Side-chain changes in a nanobody directed at a Vampirovibrio YraN family protein

The target was a YraN family protein from Vampirovibrio: MSQAGNQTGHRGEQIAQLFLRQKGFRIEALNWRWGKNGEIDLVVFHPEVKLLAFVEVKTRKSLAQGSPQEAVDQKKIHQILSLAEAYLSTHPVSADVSIRFDVIAIYFPGGAQPANITHIESAFTSNDA

The starting nanobody, numbered sequentially rather than by an antibody scheme, was: QVQLQESGGGLVQAGGSLRLSCAASGNTSNISMSGWYRQAPGKERELVAGIAWNGTLYYADSVKGRFTISRDNAKNTVYLQMNSLKPEDTAVYYCAVSRWIVSGGMRRRRYWGQGTQVTVSS

Predicted starting complex, target first:
Amino acid sequence: MSQAGNQTGHRGEQIAQLFLRQKGFRIEALNWRWGKNGEIDLVVFHPEVKLLAFVEVKTRKSLAQGSPQEAVDQKKIHQILSLAEAYLSTHPVSADVSIRFDVIAIYFPGGAQPANITHIESAFTSNDA
Amino acid sequence: QVQLQESGGGLVQAGGSLRLSCAASGNTSNISMSGWYRQAPGKERELVAGIAWNGTLYYADSVKGRFTISRDNAKNTVYLQMNSLKPEDTAVYYCAVSRWIVSGGMRRRRYWGQGTQVTVSS
């Protein structure tokens, strides 16, 4: 990403928030961090199904780079799981709340016109670590 | 499934030290995080220190530099060394462990000890 990439990433995160709200999620945290261990892009809760999701947002400008990049590698899985442990240790949830790790991939097809959104539910679990 | 027994609490003067121990028994496999929490009267239970399965350490800002969490996997025991104790550290201290449950969906299961009182007098 060039020096303008902050605007595209910010726009992607805003699109993901709206998309998730339209699916019934409440935003619990944005860019949540614990120390120097990185960040979780979105933490969202769906009250009807009692689901807390930790969401990674990926943005891209080209389909040629998109499909393999929707996967989450082992280092990222370990990082997200570790941050989720910290989040849950400081924000208790009841035992009947389901936990999920999702990816939202946003493709900008060139220029300003409509983003394509792919929501990958359960992109990984703790078994993938 | 997991039973936790805390020990090492008590009464100590400000500036003193205590070491808390948490022995885990039962099914102790697949623990994803172990930690110490505390609850003072009229306050919510808060995380004091944690140690994740991969060794990552977490400390509340209020105890950083004074408290040290450590783990002995051979004894299934987690320790909290508390130095330079202050009256504000007075609380019931709880050991907790968590694991991920992946069966149809993913859930987090947490187990708690019964707590041990720490009282720091001025």

All structures and binding outcomes described here were computed, and none was measured.

1. Y59I rendered the binder neither more nor less potent in predicted binding. In CDR2, tyrosine and isoleucine alike only grazed the target's W34, which suggested that the ring contributed little. The starting sequence remained the best design so far.

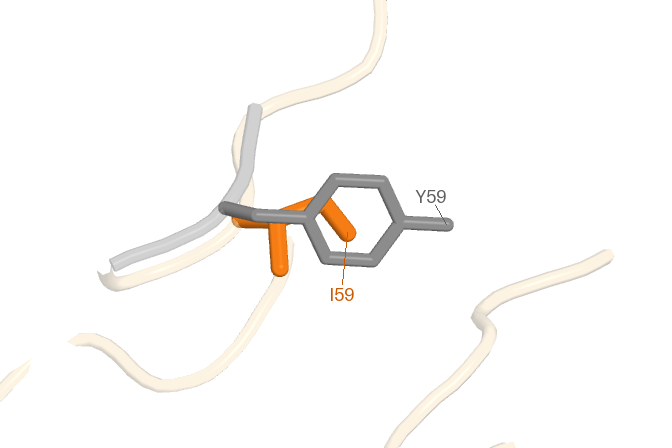
Y59I, with the old side chain in gray and the new in orange; target residues, blue in close-ups, are too distant to appear here. In every panel, a dashed line is a polar contact in that particular model; the discussion ignores those that don't recur across predictions.

2. The binder was altered by S32R, and its modelled grip on the target loosened. The CDR1 serine had hydrogen-bonded to the target's E85, whereas arginine bonded to the backbone of target S126. Despite its complementary charge, arginine was probably too long to engage E85 from here. New contacts from binder W53 and S98 did not compensate, and the change was dropped.

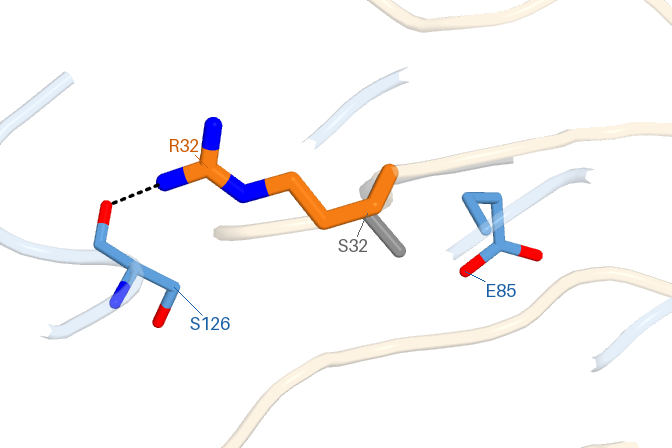
S32R, shown with target residues E85 and S126.

3. Predicted binding after Y58W/R108I was on par with that of the best design so far. In CDR2, tryptophan kept the tyrosine's contact with target W34 but lost that with A86 and the hydrogen bonds to S82. In CDR3, isoleucine lay against target E85 and L88, giving up the arginine's salt bridge to E85 and hydrogen bonds to L88 and S89. Those polar links appeared replaceable, although new contacts from binder S98 and W100 may have offset their loss. Neither change was kept.

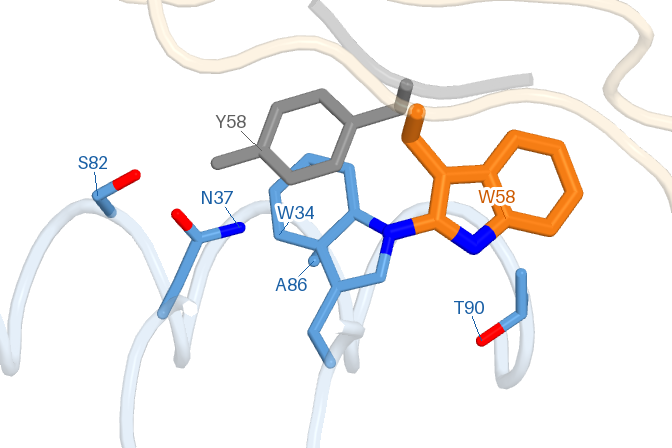
Y58W, shown with target residues W34, N37, S82, A86 and T90.

4. Y58N was a predicted regression from the best design so far. Asparagine still reached the target's W34, but the contact with A86 and the hydrogen bonds to S82 disappeared. A small polar amide presumably covered this partly hydrophobic surface less well than an aromatic ring, and tyrosine was retained.

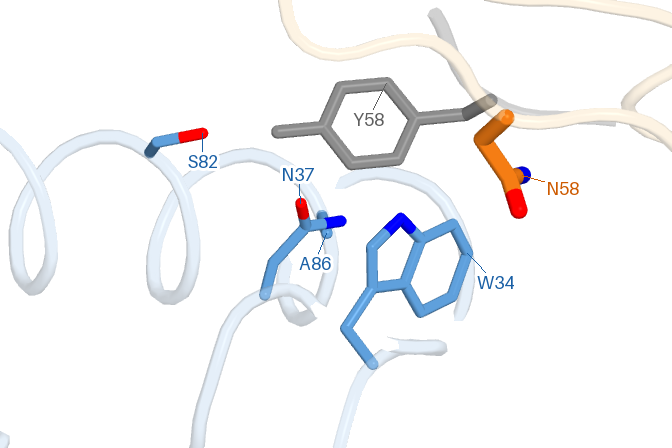
Y58N, shown with target residues W34, N37, S82 and A86.

5. The Y59F variant was expected to leave the binder just as able to bind. With or without its hydroxyl, the residue made only glancing contact with target W34, in keeping with the first round. The change was not adopted.

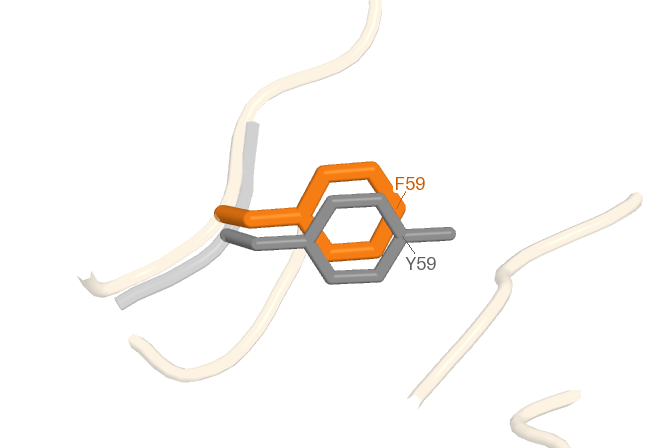
Y59F, with no target residue near enough to be drawn.

6. W100M/M106L gave what was predicted to be a far poorer binder. In CDR3, W100 had hydrogen-bonded to target E85 and nestled among E85, L88, I99 and S126; methionine scarcely reached this surface. L106 kept the backbone hydrogen bond with target I99 but lost the original methionine's close contacts with I99, F101, T125 and S126. Weaker hydrophobic packing was the likely cause, though this round could not apportion it between the changes. The pair was discarded.

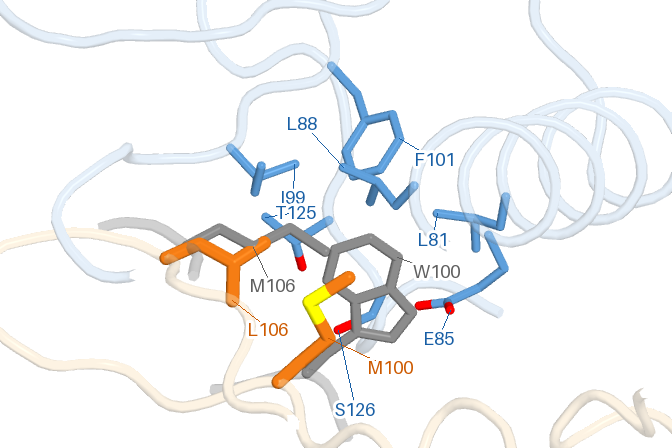
W100M/M106L, shown with target residues L81, E85, L88, I99, F101, T125 and S126.

7. Y58G rendered the binder less potent in the prediction. Glycine merely brushed target W34 and lost the tyrosine's hold on S82 and A86, while binder M33 and Y37 each lost an interaction with target S89. Contacts gained by binder S32, M33 and T56 apparently could not replace the ring, so Y58 stayed.

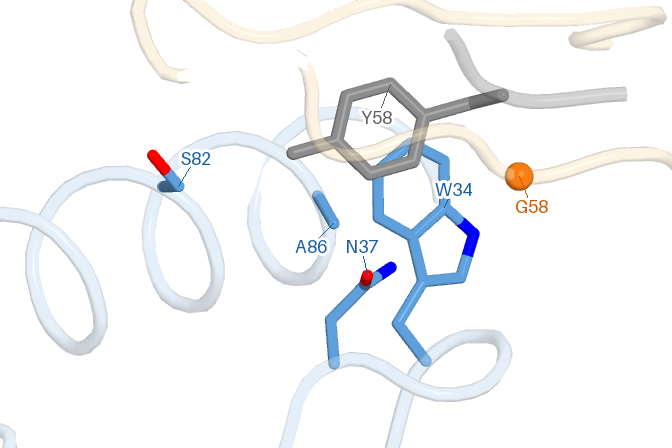
Y58G, shown with target residues W34, N37, S82 and A86.

8. The binder was altered by M33Q, and its computed grip weakened. The CDR1 methionine had rested against E85 and S89 on a target helix. Glutamine still met E85 and now hydrogen-bonded to S89, but that bond may not have repaid the cost of stripping water from an amide. Methionine was kept.

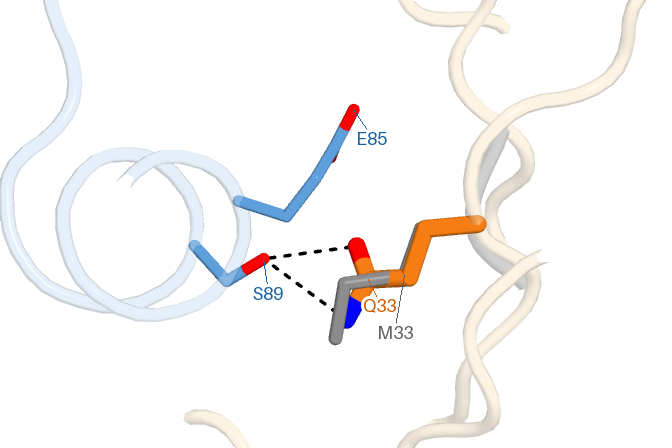
M33Q, shown with target residues E85 and S89.

9. Predicted binding after S32A/Y58S was far worse than that of the best design so far. Alanine touched target E85 but could not supply the serine's hydrogen bond. S58 hardly reached target W34 and no longer engaged S82 or A86. Binder Y37, L47 and W100 also lost interactions along the same target helix, suggesting a wider loosening that could not be assigned to either change alone. Both were rejected.

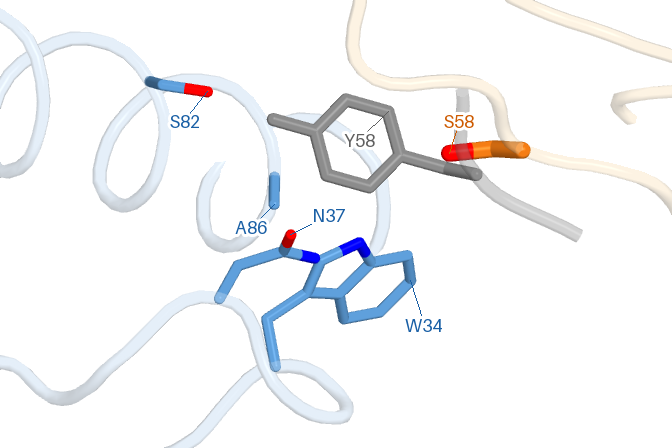
Y58S, shown with target residues W34, N37, S82 and A86.

10. M106L/R107K was a predicted improvement on the best design so far. Leucine again preserved the backbone bond to the target strand at I99 while shedding the methionine's packing. Lysine settled against target D96, where a positive charge was plausibly welcome, whereas arginine had only skimmed nearby residues. Since binder M33, W53 and W100 each lost a contact, the interface explained the gain poorly. The result did point to W100M as the likelier source of damage in round 6. Both changes were carried forward.

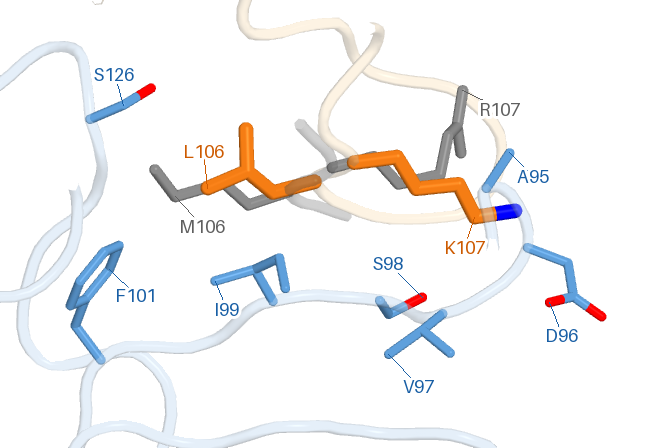
M106L/R107K, shown with target residues A95, D96, V97, S98, I99, F101 and S126.

11. The R108W variant was expected to leave the binder better able to bind. Tryptophan surrendered the salt bridge to target E85 and the hydrogen bond to S89, and lay against E85 and L88. Binder W100 regained its packing with E85, and L106 reached target F101 and S126, although binder S32 lost its hydrogen bond. The broad indole may have consolidated the hydrophobic cluster around target L88, where charge had already seemed dispensable in round 3. R108W joined the best design so far.

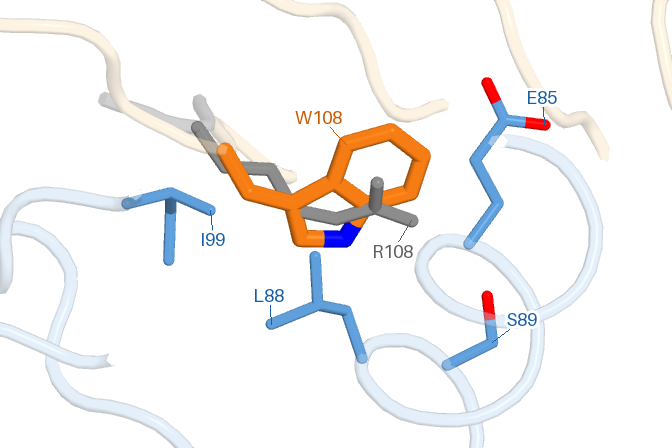
R108W, shown with target residues E85, L88, S89 and I99.

12. Y58F gave what was predicted to be a better binder. By this stage the tyrosine touched target W34 and A86 but no longer hydrogen-bonded to S82. Phenylalanine kept those contacts and added N37, S82 and L83, suggesting that the ring seated more closely without its hydroxyl. Among other shifts, binder S32 recovered its bond to target E85, while binder W108 lost its packing there. The change was carried forward.

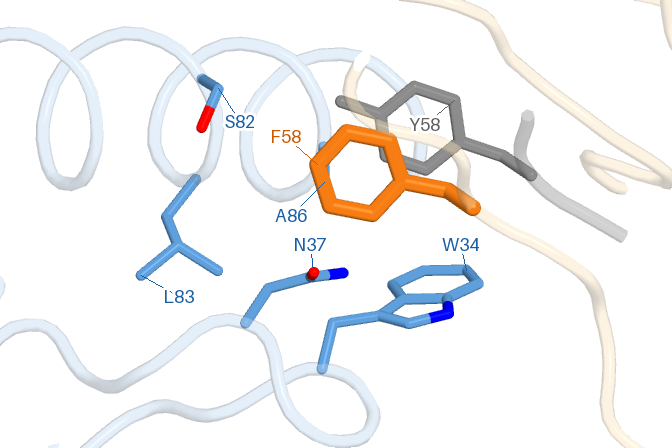
Y58F, shown with target residues W34, N37, S82, L83 and A86.

13. W53F rendered the binder neither more nor less potent in the prediction. Both CDR2 rings met the target's H78, L81, S82 and A129, so the smaller aromatic seemed sufficient. Binder A52 replaced T56 against target S82, and W100 lost its bond to E85, without evident net cost. W53 was retained.

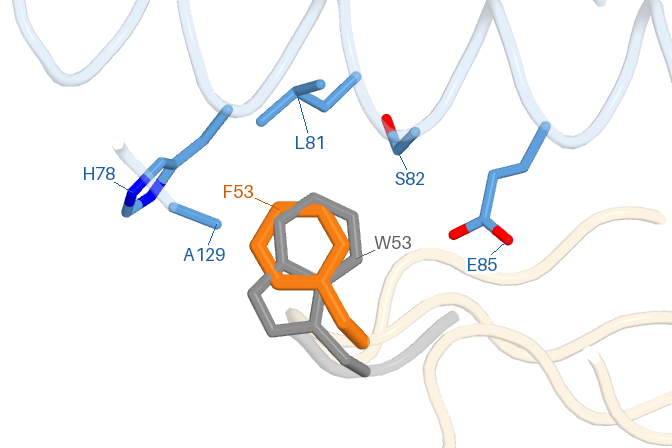
W53F, shown with target residues H78, L81, S82, E85 and A129.

14. The binder was altered by Y59V, and its modelled grip stayed as it was. Position 59 now hydrogen-bonded to target W34 through its backbone, which valine did equally well. The side chain again appeared unimportant, and the change was not taken up.

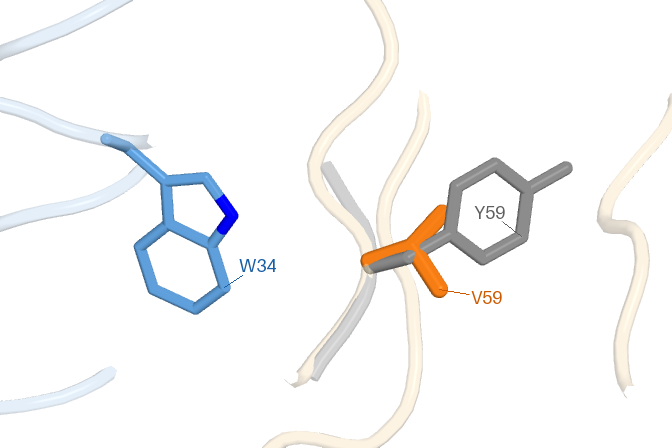
Y59V, shown with target residue W34.

15. Predicted binding after K107Y was on par with that of the best design so far. Lysine had run alongside target D96, V97 and S98 and hydrogen-bonded to S98; tyrosine kept only the packing with V97 and S98. Neither that bond nor the positive charge therefore seemed essential. K107 stayed in place.

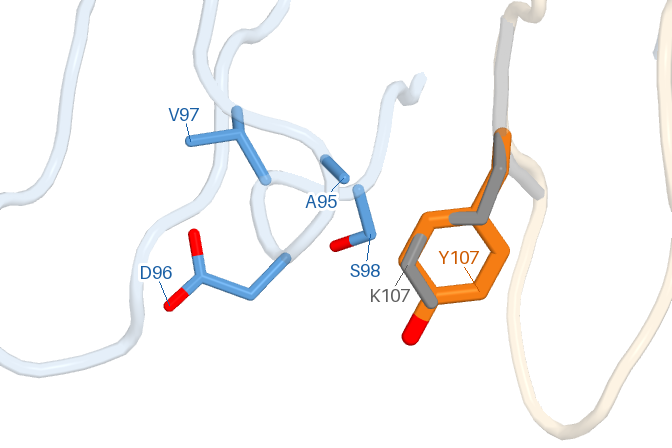
K107Y, shown with target residues A95, D96, V97 and S98.

16. L106G was a large predicted regression from the best design so far. The backbone bond with target I99 survived, but the leucine's contacts with I99, F101 and S126 vanished, and binder W108 parted from target S89. Glycine probably left a hydrophobic patch uncovered and made CDR3 more flexible. Leucine was kept.

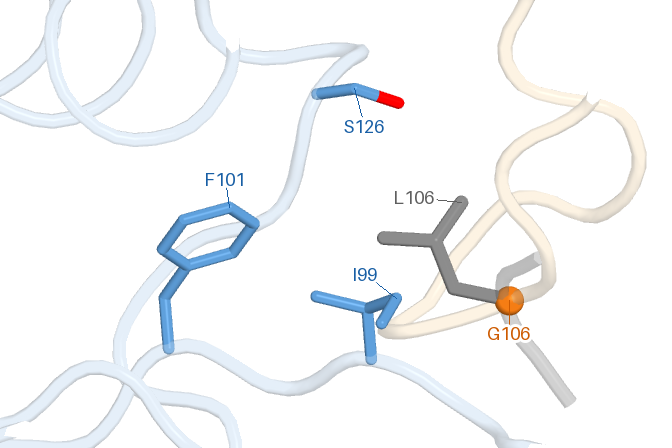
L106G, shown with target residues I99, F101 and S126.

17. The S29F variant was expected to leave the binder less able to bind. Neither residue made lasting contact with the target, so any effect was presumably indirect. The bulky ring may have disturbed CDR1, since binder S32 and M33 both lost their interactions with target E85, although binder N54 and W108 gained contacts. The change was dropped.

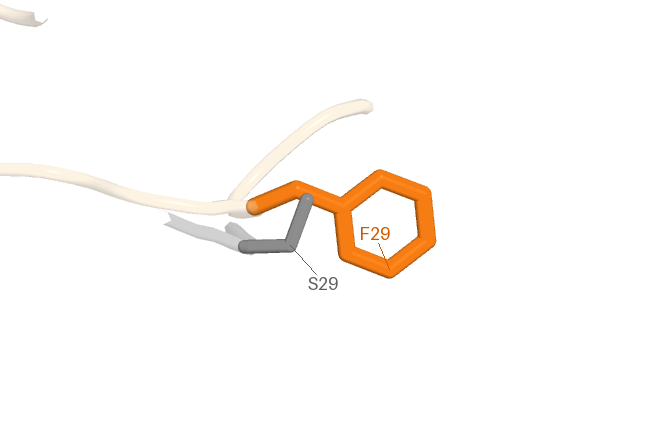
S29F, with no target residue near enough to be drawn.

The best design overall carried Y58F/M106L/R107K/R108W, had a confidently modelled interface, and was predicted to bind far better than the starting nanobody. Its sequence was: QVQLQESGGGLVQAGGSLRLSCAASGNTSNISMSGWYRQAPGKERELVAGIAWNGTLFYADSVKGRFTISRDNAKNTVYLQMNSLKPEDTAVYYCAVSRWIVSGGLKWRRYWGQGTQVTVSS

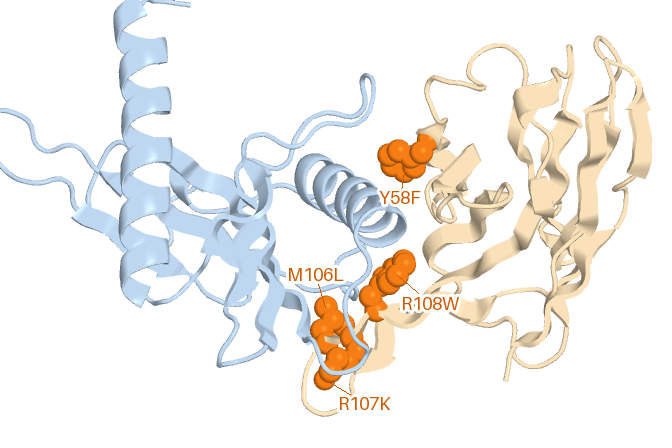
The final complex, with the target in pale blue, the binder in pale orange and the side chains changed by Y58F/M106L/R107K/R108W as orange spheres.

Taken together, the predictions favored a binder that placed large hydrophobic side chains along the target helix bearing S82 to S89 and the strand bearing I99. In CDR2, position 58 called for an aromatic ring against target W34, L83 and A86, with phenylalanine preferred to tyrosine, while position 53 accepted tryptophan or phenylalanine. In CDR3, the predictions favored tryptophan at 108 and probably at 100, both against target L88, and a substantial nonpolar residue such as leucine at 106, where the backbone bond to I99 was not enough alone. Binder S32 and M33 suited the surface around target E85, which drew hydrogen bonds from neutral side chains and needed no salt bridge from position 108. Position 59 tolerated varied hydrophobic residues, and 107 took lysine or tyrosine.

The changes to avoid, by the same predictions, were small residues at 58, glycine at 106, arginine at 32, glutamine at 33, phenylalanine at 29 and probably methionine at 100.